The nanobody covers a largely helical surface of the Gcp-like domain-containing protein from Pelagibacter, where alanine, leucine and isoleucine side chains lie among polar and positively charged ones. All structures and binding effects described here are computed predictions, not measurements.

Target sequence: MTNLVIDAASDKIFFSIIKDSKSYTTEHSNSRENFDKLVKLLNKFLSEKDTNINQIKKIYINRGPGKFSSLRTSISIAKALSLANRIELVGFTSMDIKNINDYKKLIELDNEDKLTKDLINPVYSS

Starting nanobody (VHH) sequence: EVQLLESGGGEVQPGGSLRLSCAASGFSVSFSILSWYRQAPGKQREWVSEIVSPSHILYAESVKGRFTISRDNAKNTLYLQMSSLRAEDTAVYYCAKFSITPGMHLTMHWGQGTLVTVKP

Folding the sequences together gives this model.
């Protein structure tokens, strides 16, 4: 079982793959919002981990708090991947985890029905 | 062939309302990621709203509570109902279809745009 994390709520963009109780996380510096750029980075990450998008069961998407443009772009990409590949989409916030090393905890929270599946809306920073 | 055609733009007084339409062909709006963007003179194009399903609707903070995105699956049309319009809403409004191909390539299809002018 392989799950994908997309987290663009901070000044960095993180992608993570969670497989067999292990996580593999990459980070990218903040840049101008661009759908093509974010998808290209994600595709490269999956390729480097010998992972096809068809192997992903769930996408965990960070809803914020964070900058509007970063959240909108990342959430739209997650929605598009979910629609195109029939992947379940699950929302979380930065309050659900302490840091990027905690992404494996999303599986526990999801199994306990503590995460959002219906209203994947951003939580903007004030 | 994917085609998007916006209509409904025009001049309006501050506080007024307009309803923009985006007629879609070559795909079904009921299973698509559809968005409204706008571009004010001298500014970069900015995202306004997005709809994927009745439970996945998103708005830019600047328009939340004033704009409503919706779709009519029978007419294959996307709408943007705009109310309480302000001078800063003056822009060319575009509808867009977001797609990711099986090869993980992002494709955006754009309409030609419709001009909304809110008079000072």
């Amino acid at each position: 079982m392989t799950n994908l994390v997309i987290d663009a709520a901070s000044d960095k963009i993180f992608f993570s793959i969670i497989k067999d109780s292990k996580s593999y996380t990459t980070e990218h510096s903040n840049s101008r919002e661009n759908f093509d750029k974010l998808v290209k980075l994600l595709n490269k990450f999956l390729s480097e981990k010998d992972t096809n998008i068809n192997q992903i069961k769930k996408i965990y998407i960070n809803r914020g708090p964070g900058k509007f443009s970063s959240l909108r772009t990342s959430i739209s990409i997650a929605k598009a991947l979910s629609l195109a590949n029939r992947i379940e989409l699950v929302g979380f916030t930065s309050m659900d985890i302490k840091n990027i090393n905690d992404y494996k905890k999303l599986i526990e929270l999801d199994n306990e029905d503590k995460l959002t599946k219906d209203l994947i809306n951003p939580v903007y920073s004030s | 062939e994917v085609q998007l055609l916006e209509s409904g733009g025009g001049e309006v007084q501050p506080g007024g309302s307009l309803r923009l339409s985006c007629a879609a062909s070559g795909f079904s709006v009921s299973f698509s990621i559809l968005s409204w963007y706008r571009q004010a003179p001298g500014k970069q194009r900015e995202w306004v709203s997005e709809i994927v399903s009745p439970s996945h609707i998103l708005y830019a903070e600047s328009v939340k509570g004033r704009f409503t995105i919706s779709r009519d699956n029978a007419k294959n049309t996307l709408y943007l109902q705009m109310s309480s319009l302000r001078a800063e809403d003056t822009a060319v409004y575009y509808c867009a279809k977001f797609s990711i191909t099986p090869g993980m390539h992002l494709t955006m299809h754009w309409g030609q745009g419709t001009l909304v002018t809110v008079k000072p």

Residues are numbered sequentially along each chain, not by an antibody scheme. Each trial alters the best design so far, initially the starting nanobody, and is compared with it.

## Trial 1: F98L+M104S

The predicted affinity of the F98L+M104S variant, set against the starting design, comes out behind. In the binder's CDR3, Phe98 rests on target Ile77 and Ala80, while Met104 lies among target Leu42, Asn43, Ile53 and Leu81. The variant cannot be placed reliably on the target. Both changes remove nonpolar bulk, a plausible cause of the loss, but their shares cannot be separated. Neither is kept.

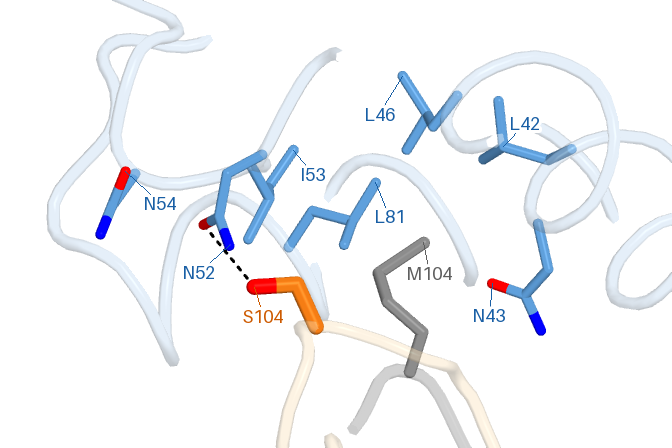
M104S is shown near target Leu42, Asn43, Ile53 and Leu81, with the old side chain gray, the new one orange and target residues blue. The close-ups each come from a single predicted structure, whose polar contacts are dashed; the description keeps to bonds found in a majority of the models.

## Trial 2: E50I

Following E50I, predicted binding to the target is reduced. Glu50, in the binder's CDR2, forms a hydrogen bond with target Ser76. An isoleucine side chain cannot make that bond, which may explain the loss, although the variant's position is too uncertain to reveal new contacts. Glu50 stays.

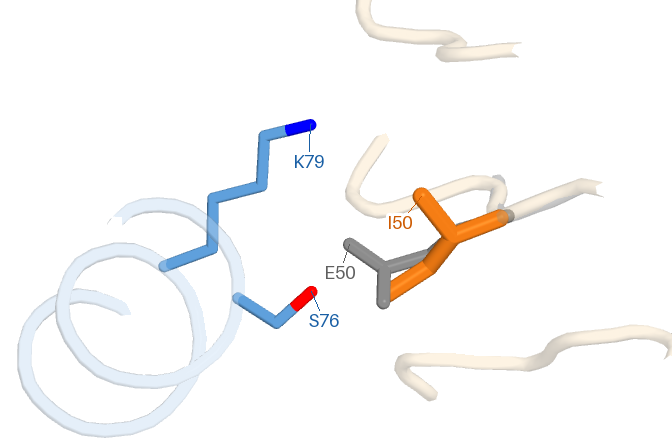
E50I is laid onto the earlier design's pose, beside target Ser76 and Lys79.

## Trial 3: I100L

Under I100L, the interface is expected to become weaker. Ile100 of CDR3 sits against target Ala80 and Leu81, and no dependable bound arrangement emerges with leucine. The two side chains are isomers that branch at different carbons, so shape appears to matter here as well as hydrophobicity. Ile100 is retained.

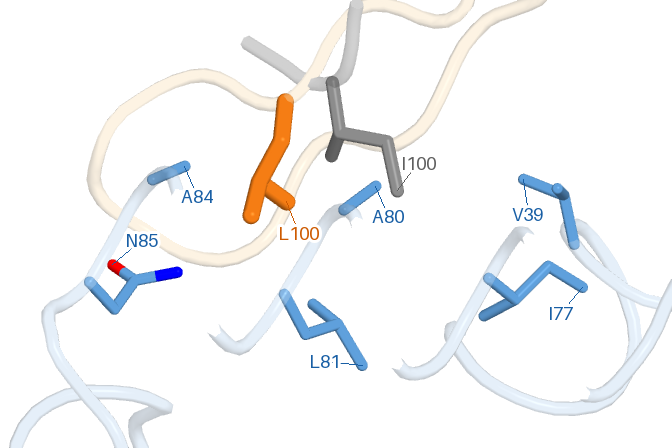
I100L is shown with target Val39, Ile77, Ala80 and Leu81.

## Trial 4: L58I

The modelled affinity of the L58I variant comes out about even with the best design so far. Leu58 of CDR2 touches target Asn121 and Pro122, whereas isoleucine keeps only the proline contact. The contact with Asn121 therefore seems to contribute little. The change is not carried forward.

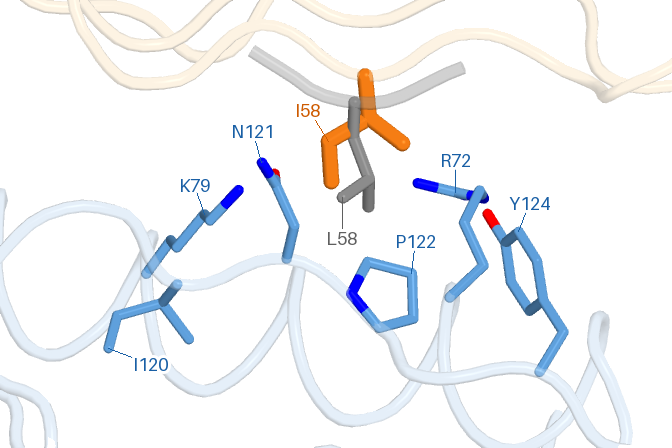
L58I is shown with target Arg72, Asn121, Pro122 and Tyr124.

## Trial 5: E50S

Following E50S, computed binding is reduced. The binder gives up the glutamate that bonds to target Ser76, and its placement becomes uncertain. Serine can form hydrogen bonds, but it is short and neutral. Together with the isoleucine result, this suggests that the site needs glutamate's reach, its charge or both. Glu50 again stays.

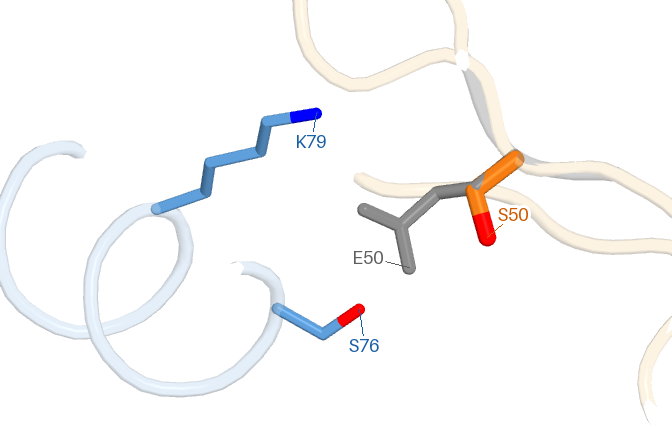
E50S is superimposed on the earlier design's pose, near target Ser76 and Lys79.

## Trial 6: H56F

Under H56F, the interface is predicted to become far stronger. His56 of CDR2 lies against target Lys79, whereas phenylalanine meets target Ile75 and Pro122, nonpolar partners that probably suit a hydrocarbon ring better than a polar imidazole.

Neighbouring binder residues also adjust. Glu50 gains a salt bridge with target Arg72, and Leu58 trades target Pro122 for Phe68, so some of the benefit may arise away from the ring itself. This variant becomes the best design so far.

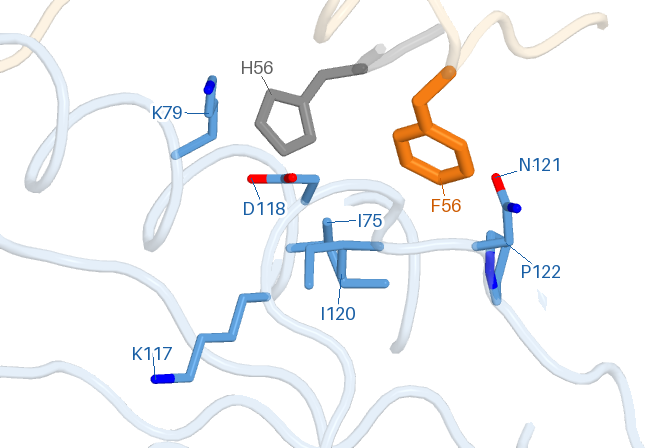
H56F is shown with target Ile75, Lys79 and Pro122.

## Trial 7: L106E

The computed affinity of the L106E variant, set against the best design so far, comes out ahead. Leu106 of CDR3 contacts target Phe35, while glutamate lies against target Val39. Elsewhere in the binder, Met104 gains target Val39, Leu58 regains target Pro122, and Phe98 loses target Phe35.

No salt bridge or hydrogen bond appears for the new carboxylate, so the contacts do not clearly explain the gain, though the loop may settle more favorably. Glu106 is carried forward with Phe56.

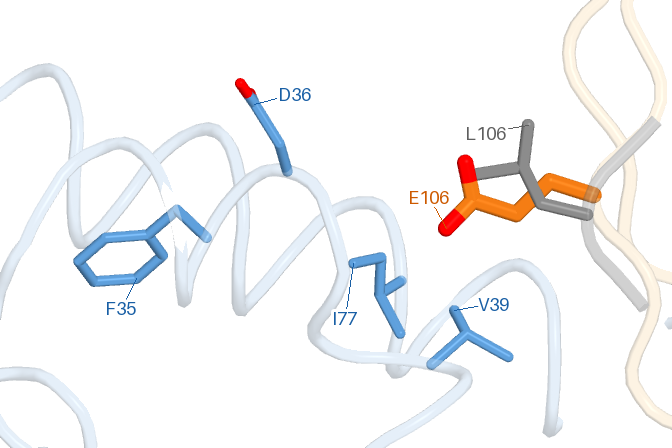
L106E is shown with target Phe35, Asp36, Val39 and Ile77.

## Trial 8: M104L

Following M104L, predicted binding is greatly reduced. The binder's Met104 now reaches target Val39, Leu42, Asn43, Leu46, Ile53 and Leu81, of which leucine retains only Asn43 and Ile53. Methionine's long, flexible chain probably follows this mostly hydrophobic patch in a way that a shorter, branched one cannot. Met104 is kept.

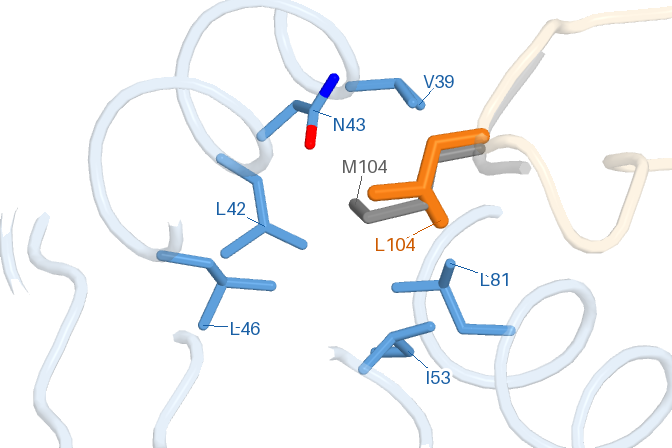
M104L is shown among target Val39, Leu42, Asn43, Leu46, Ile53 and Leu81.

## Trial 9: I100H+T101S

Under I100H+T101S, the modelled interface becomes far weaker. The binder's Ile100 nestles among target Val39, Ile77, Ala80 and Leu81, while its Thr101 only grazes target Ala84. The variant has no trustworthy bound position. A polar ring in these nonpolar surroundings is the likelier cause, but the paired changes leave that unproven. Both are discarded.

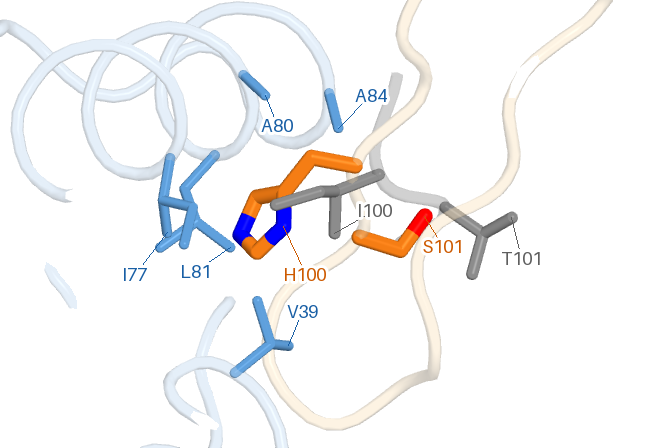
I100H+T101S is laid onto the earlier design's pose, with target Val39, Ile77, Ala80, Leu81 and Ala84.

## Trial 10: I33Y+E106I

The predicted affinity of the I33Y+E106I variant falls far behind that of the best design so far. Ile33 of CDR1 contacts target Ser76, Lys79, Ala80 and Leu83. Tyrosine hydrogen-bonds to Ser76 and reaches target Phe35, but gives up the others. Binder Ile106 keeps glutamate's contact with target Val39 and adds Phe35 and Asp36.

The binder's Phe56 gains target Lys79 and its Phe98 gains target Phe35, yet both Phe98 and Ile100 part from target Ile77. The new contacts apparently fail to repay the disturbed packing, and either change could be responsible. Neither is kept.

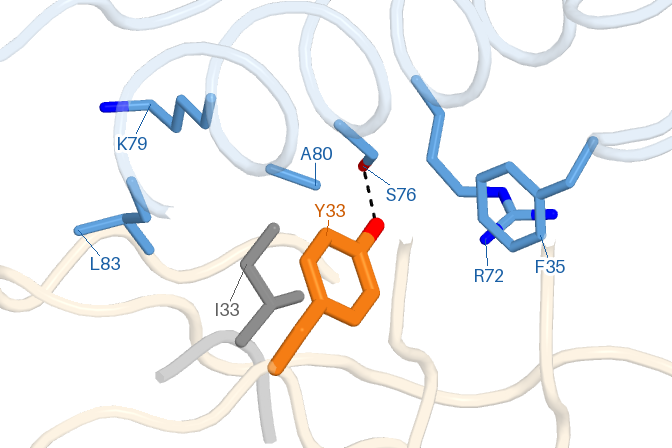
I33Y is shown with target Phe35, Ser76, Lys79, Ala80 and Leu83.

## Trial 11: F98Y+I100M

Following F98Y+I100M, binding is expected to drop sharply. In the binder, Tyr98 keeps phenylalanine's contact with target Ala80 but loses Ile77, and Met100 keeps target Ala80 and Leu81 but loses Val39 and Ile77. Binder Phe56 also leaves target Asn121. As in the previous trial, a large loss accompanies withdrawal from Ile77, which suggests that covering it matters, although neither change is isolated. Phe98 and Ile100 remain.

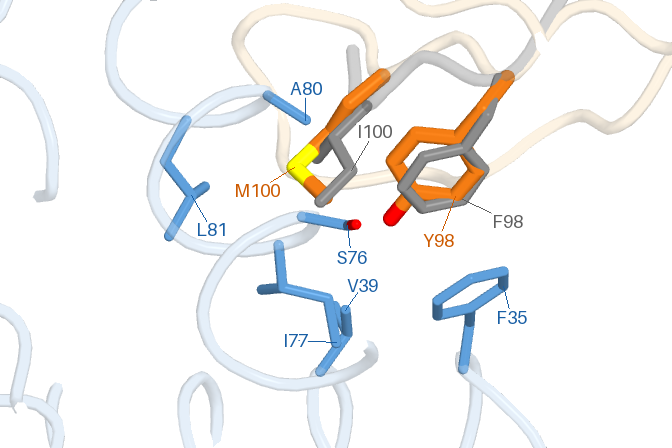
F98Y+I100M is shown with target Val39, Ile77, Ala80 and Leu81.

## Trial 12: F56W

Under F56W, the interface is predicted to weaken. In the best design so far, Phe56 contacts target Ile75 and the stretch from Leu119 to Pro122. Tryptophan holds only Ile75, and binder Leu58 loses target Pro122 as well. The larger, fused ring probably fits this space less well, and Phe56 stays.

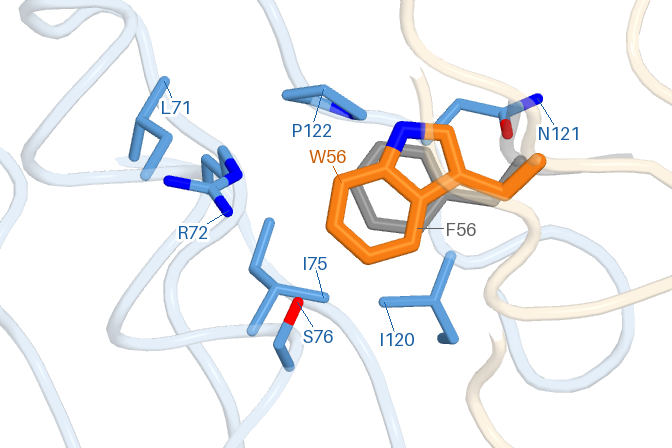
F56W is shown with target Ile75, Ile120, Asn121 and Pro122.

## Trial 13: S53D+L58F

The modelled affinity of the S53D+L58F variant, set against the best design so far, comes out ahead. Ser53 of CDR2 merely brushes target Leu119, whereas aspartate forms a salt bridge with target Lys79. At binder position 58, phenylalanine keeps leucine's contacts with target Phe68 and Arg72, leaves Pro122, and adds Leu71 and Ile75.

Charge pairing and broader cover of the helical surface are both plausible benefits, and the trial cannot divide the credit. Both changes are carried forward.

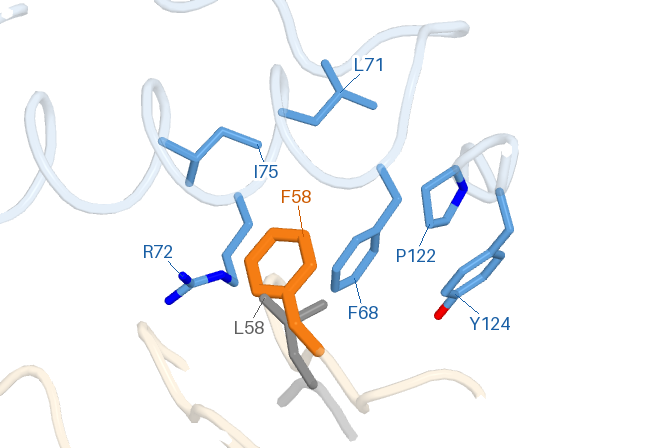
L58F is shown with target Phe68, Leu71, Arg72, Ile75 and Pro122.

## Trial 14: E106L

Following E106L, computed binding is reduced. Restoring leucine moves this binder position from target Val39 back to Phe35, while binder Phe98 regains target Phe35 and binder Phe58 picks up target Tyr124. The result agrees with trial 7 in a different background, although the contacts again leave the preference unexplained. Glu106 is retained.

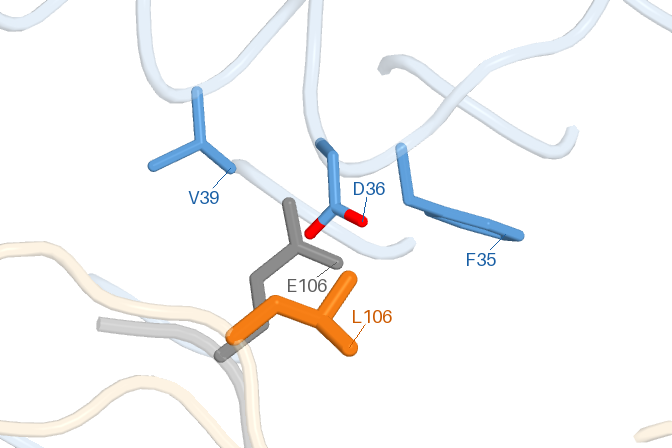
E106L is shown with target Phe35, Asp36 and Val39.

## Trial 15: F31V

Under F31V, the interface is expected to become neither appreciably stronger nor weaker. Phe31 of CDR1 only skims target Leu83, as does valine, and binder Phe58 gains target Tyr124 without evident benefit. The ring at position 31 seems to add little to binding. The change is not adopted.

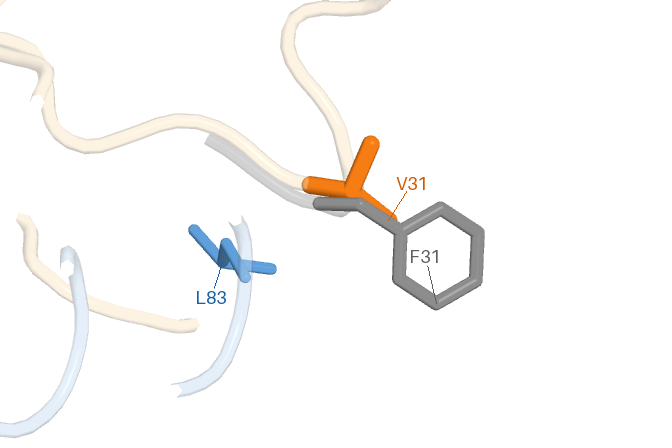
F31V is shown beside target Leu83.

## Trial 16: F56Y

The predicted affinity of the F56Y variant comes out roughly level with the best design so far. The binder's Phe56 now lies against target Arg63 and Ile75, and tyrosine does the same. The site appears to favor a six-membered aromatic ring and to tolerate a hydroxyl without profiting from it. Phe56 remains.

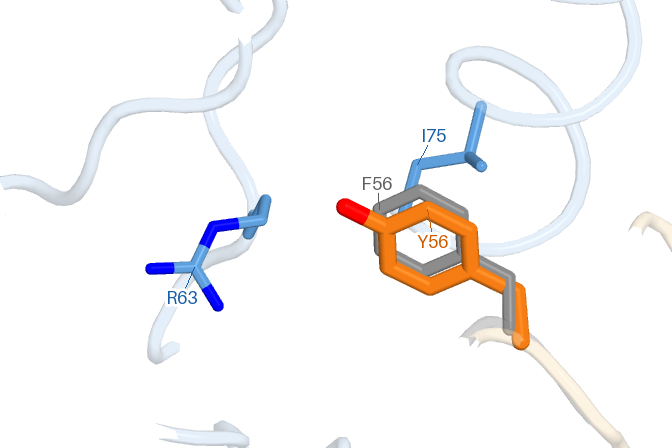
F56Y is shown with target Arg63 and Ile75.

## Trial 17: E50L

Following E50L, modelled binding is greatly reduced. The binder's Glu50 by now makes both a salt bridge with target Arg72 and a hydrogen bond with target Ser76. A leucine side chain can supply neither, and the variant finds no convincing position on the target. As with isoleucine and serine, loss of the carboxylate is the likely cause. Glu50 is kept.

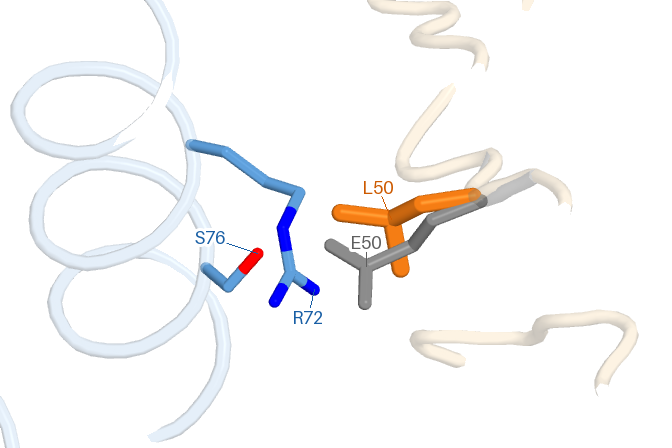
E50L is overlaid on the earlier design's pose, next to target Arg72 and Ser76.

## Trial 18: F31M

Under F31M, the predicted interface stays about as strong. Methionine makes fuller contact with target Leu83 than the binder's Phe31 does, yet brings no clear advantage. With the valine result, this suggests a peripheral position that accepts various nonpolar side chains. Phe31 stays.

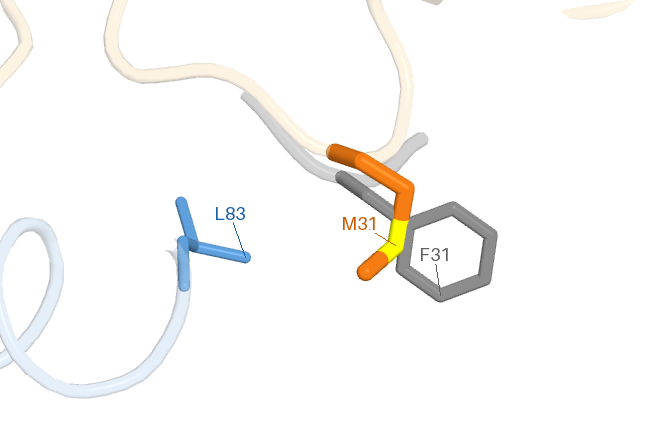
F31M is shown beside target Leu83.

## What the target wants from a binder

The best design overall is that of trial 13. It differs from the start by S53D+H56F+L58F+L106E and is predicted to bind far better, with a confidently modelled interface.

Final nanobody sequence: EVQLLESGGGEVQPGGSLRLSCAASGFSVSFSILSWYRQAPGKQREWVSEIVDPSFIFYAESVKGRFTISRDNAKNTLYLQMSSLRAEDTAVYYCAKFSITPGMHETMHWGQGTLVTVKP

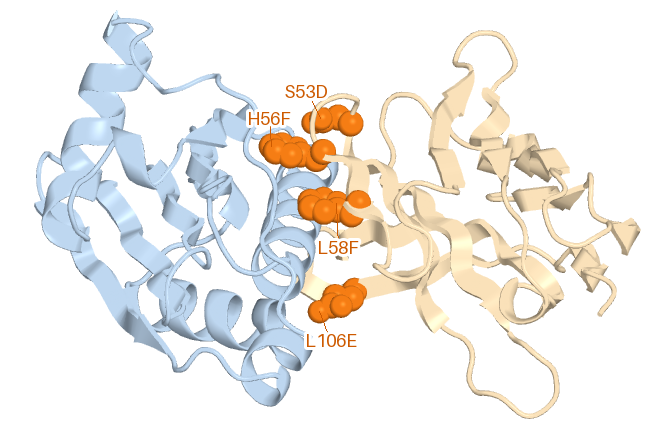
The whole final complex is shown with the target pale blue, the binder pale orange and the side chains that differ from the start as orange spheres.

The predictions favor closely fitted nonpolar side chains over the target's helices. Binder Phe98 and Ile100 cover target Ile77 and Ala80, binder Ile33 lies against target Ser76, Lys79 and Ala80, and a flexible Met104 reaches the target patch around Leu42, Ile53 and Leu81. In CDR2, position 56 does best with phenylalanine or tyrosine against target Ile75. The binder's framework extends the interface, with Trp47 against target Phe68 and Arg72. Binder Glu61 and Lys64 meet target Tyr124, to which binder Tyr59 makes a backbone hydrogen bond.

They also favor well-placed acidic residues, most clearly binder Glu50 facing target Arg72 and Ser76. Glutamate is preferred to leucine at binder position 106, for reasons that remain unclear. Binder Asp53, opposite target Lys79, and binder Phe58, over target Phe68 and Leu71, are supported only as a pair. Binder position 31 is tolerant of the side chains tried.

In the binder, the predictions argue against removing the carboxylate at 50, placing histidine or tryptophan at 56, and making changes that draw CDR3 away from target Ile77. Even conservative replacements, such as leucine at 100 or 104, lower predicted binding, so this surface appears to select side chains by shape as well as by hydrophobicity.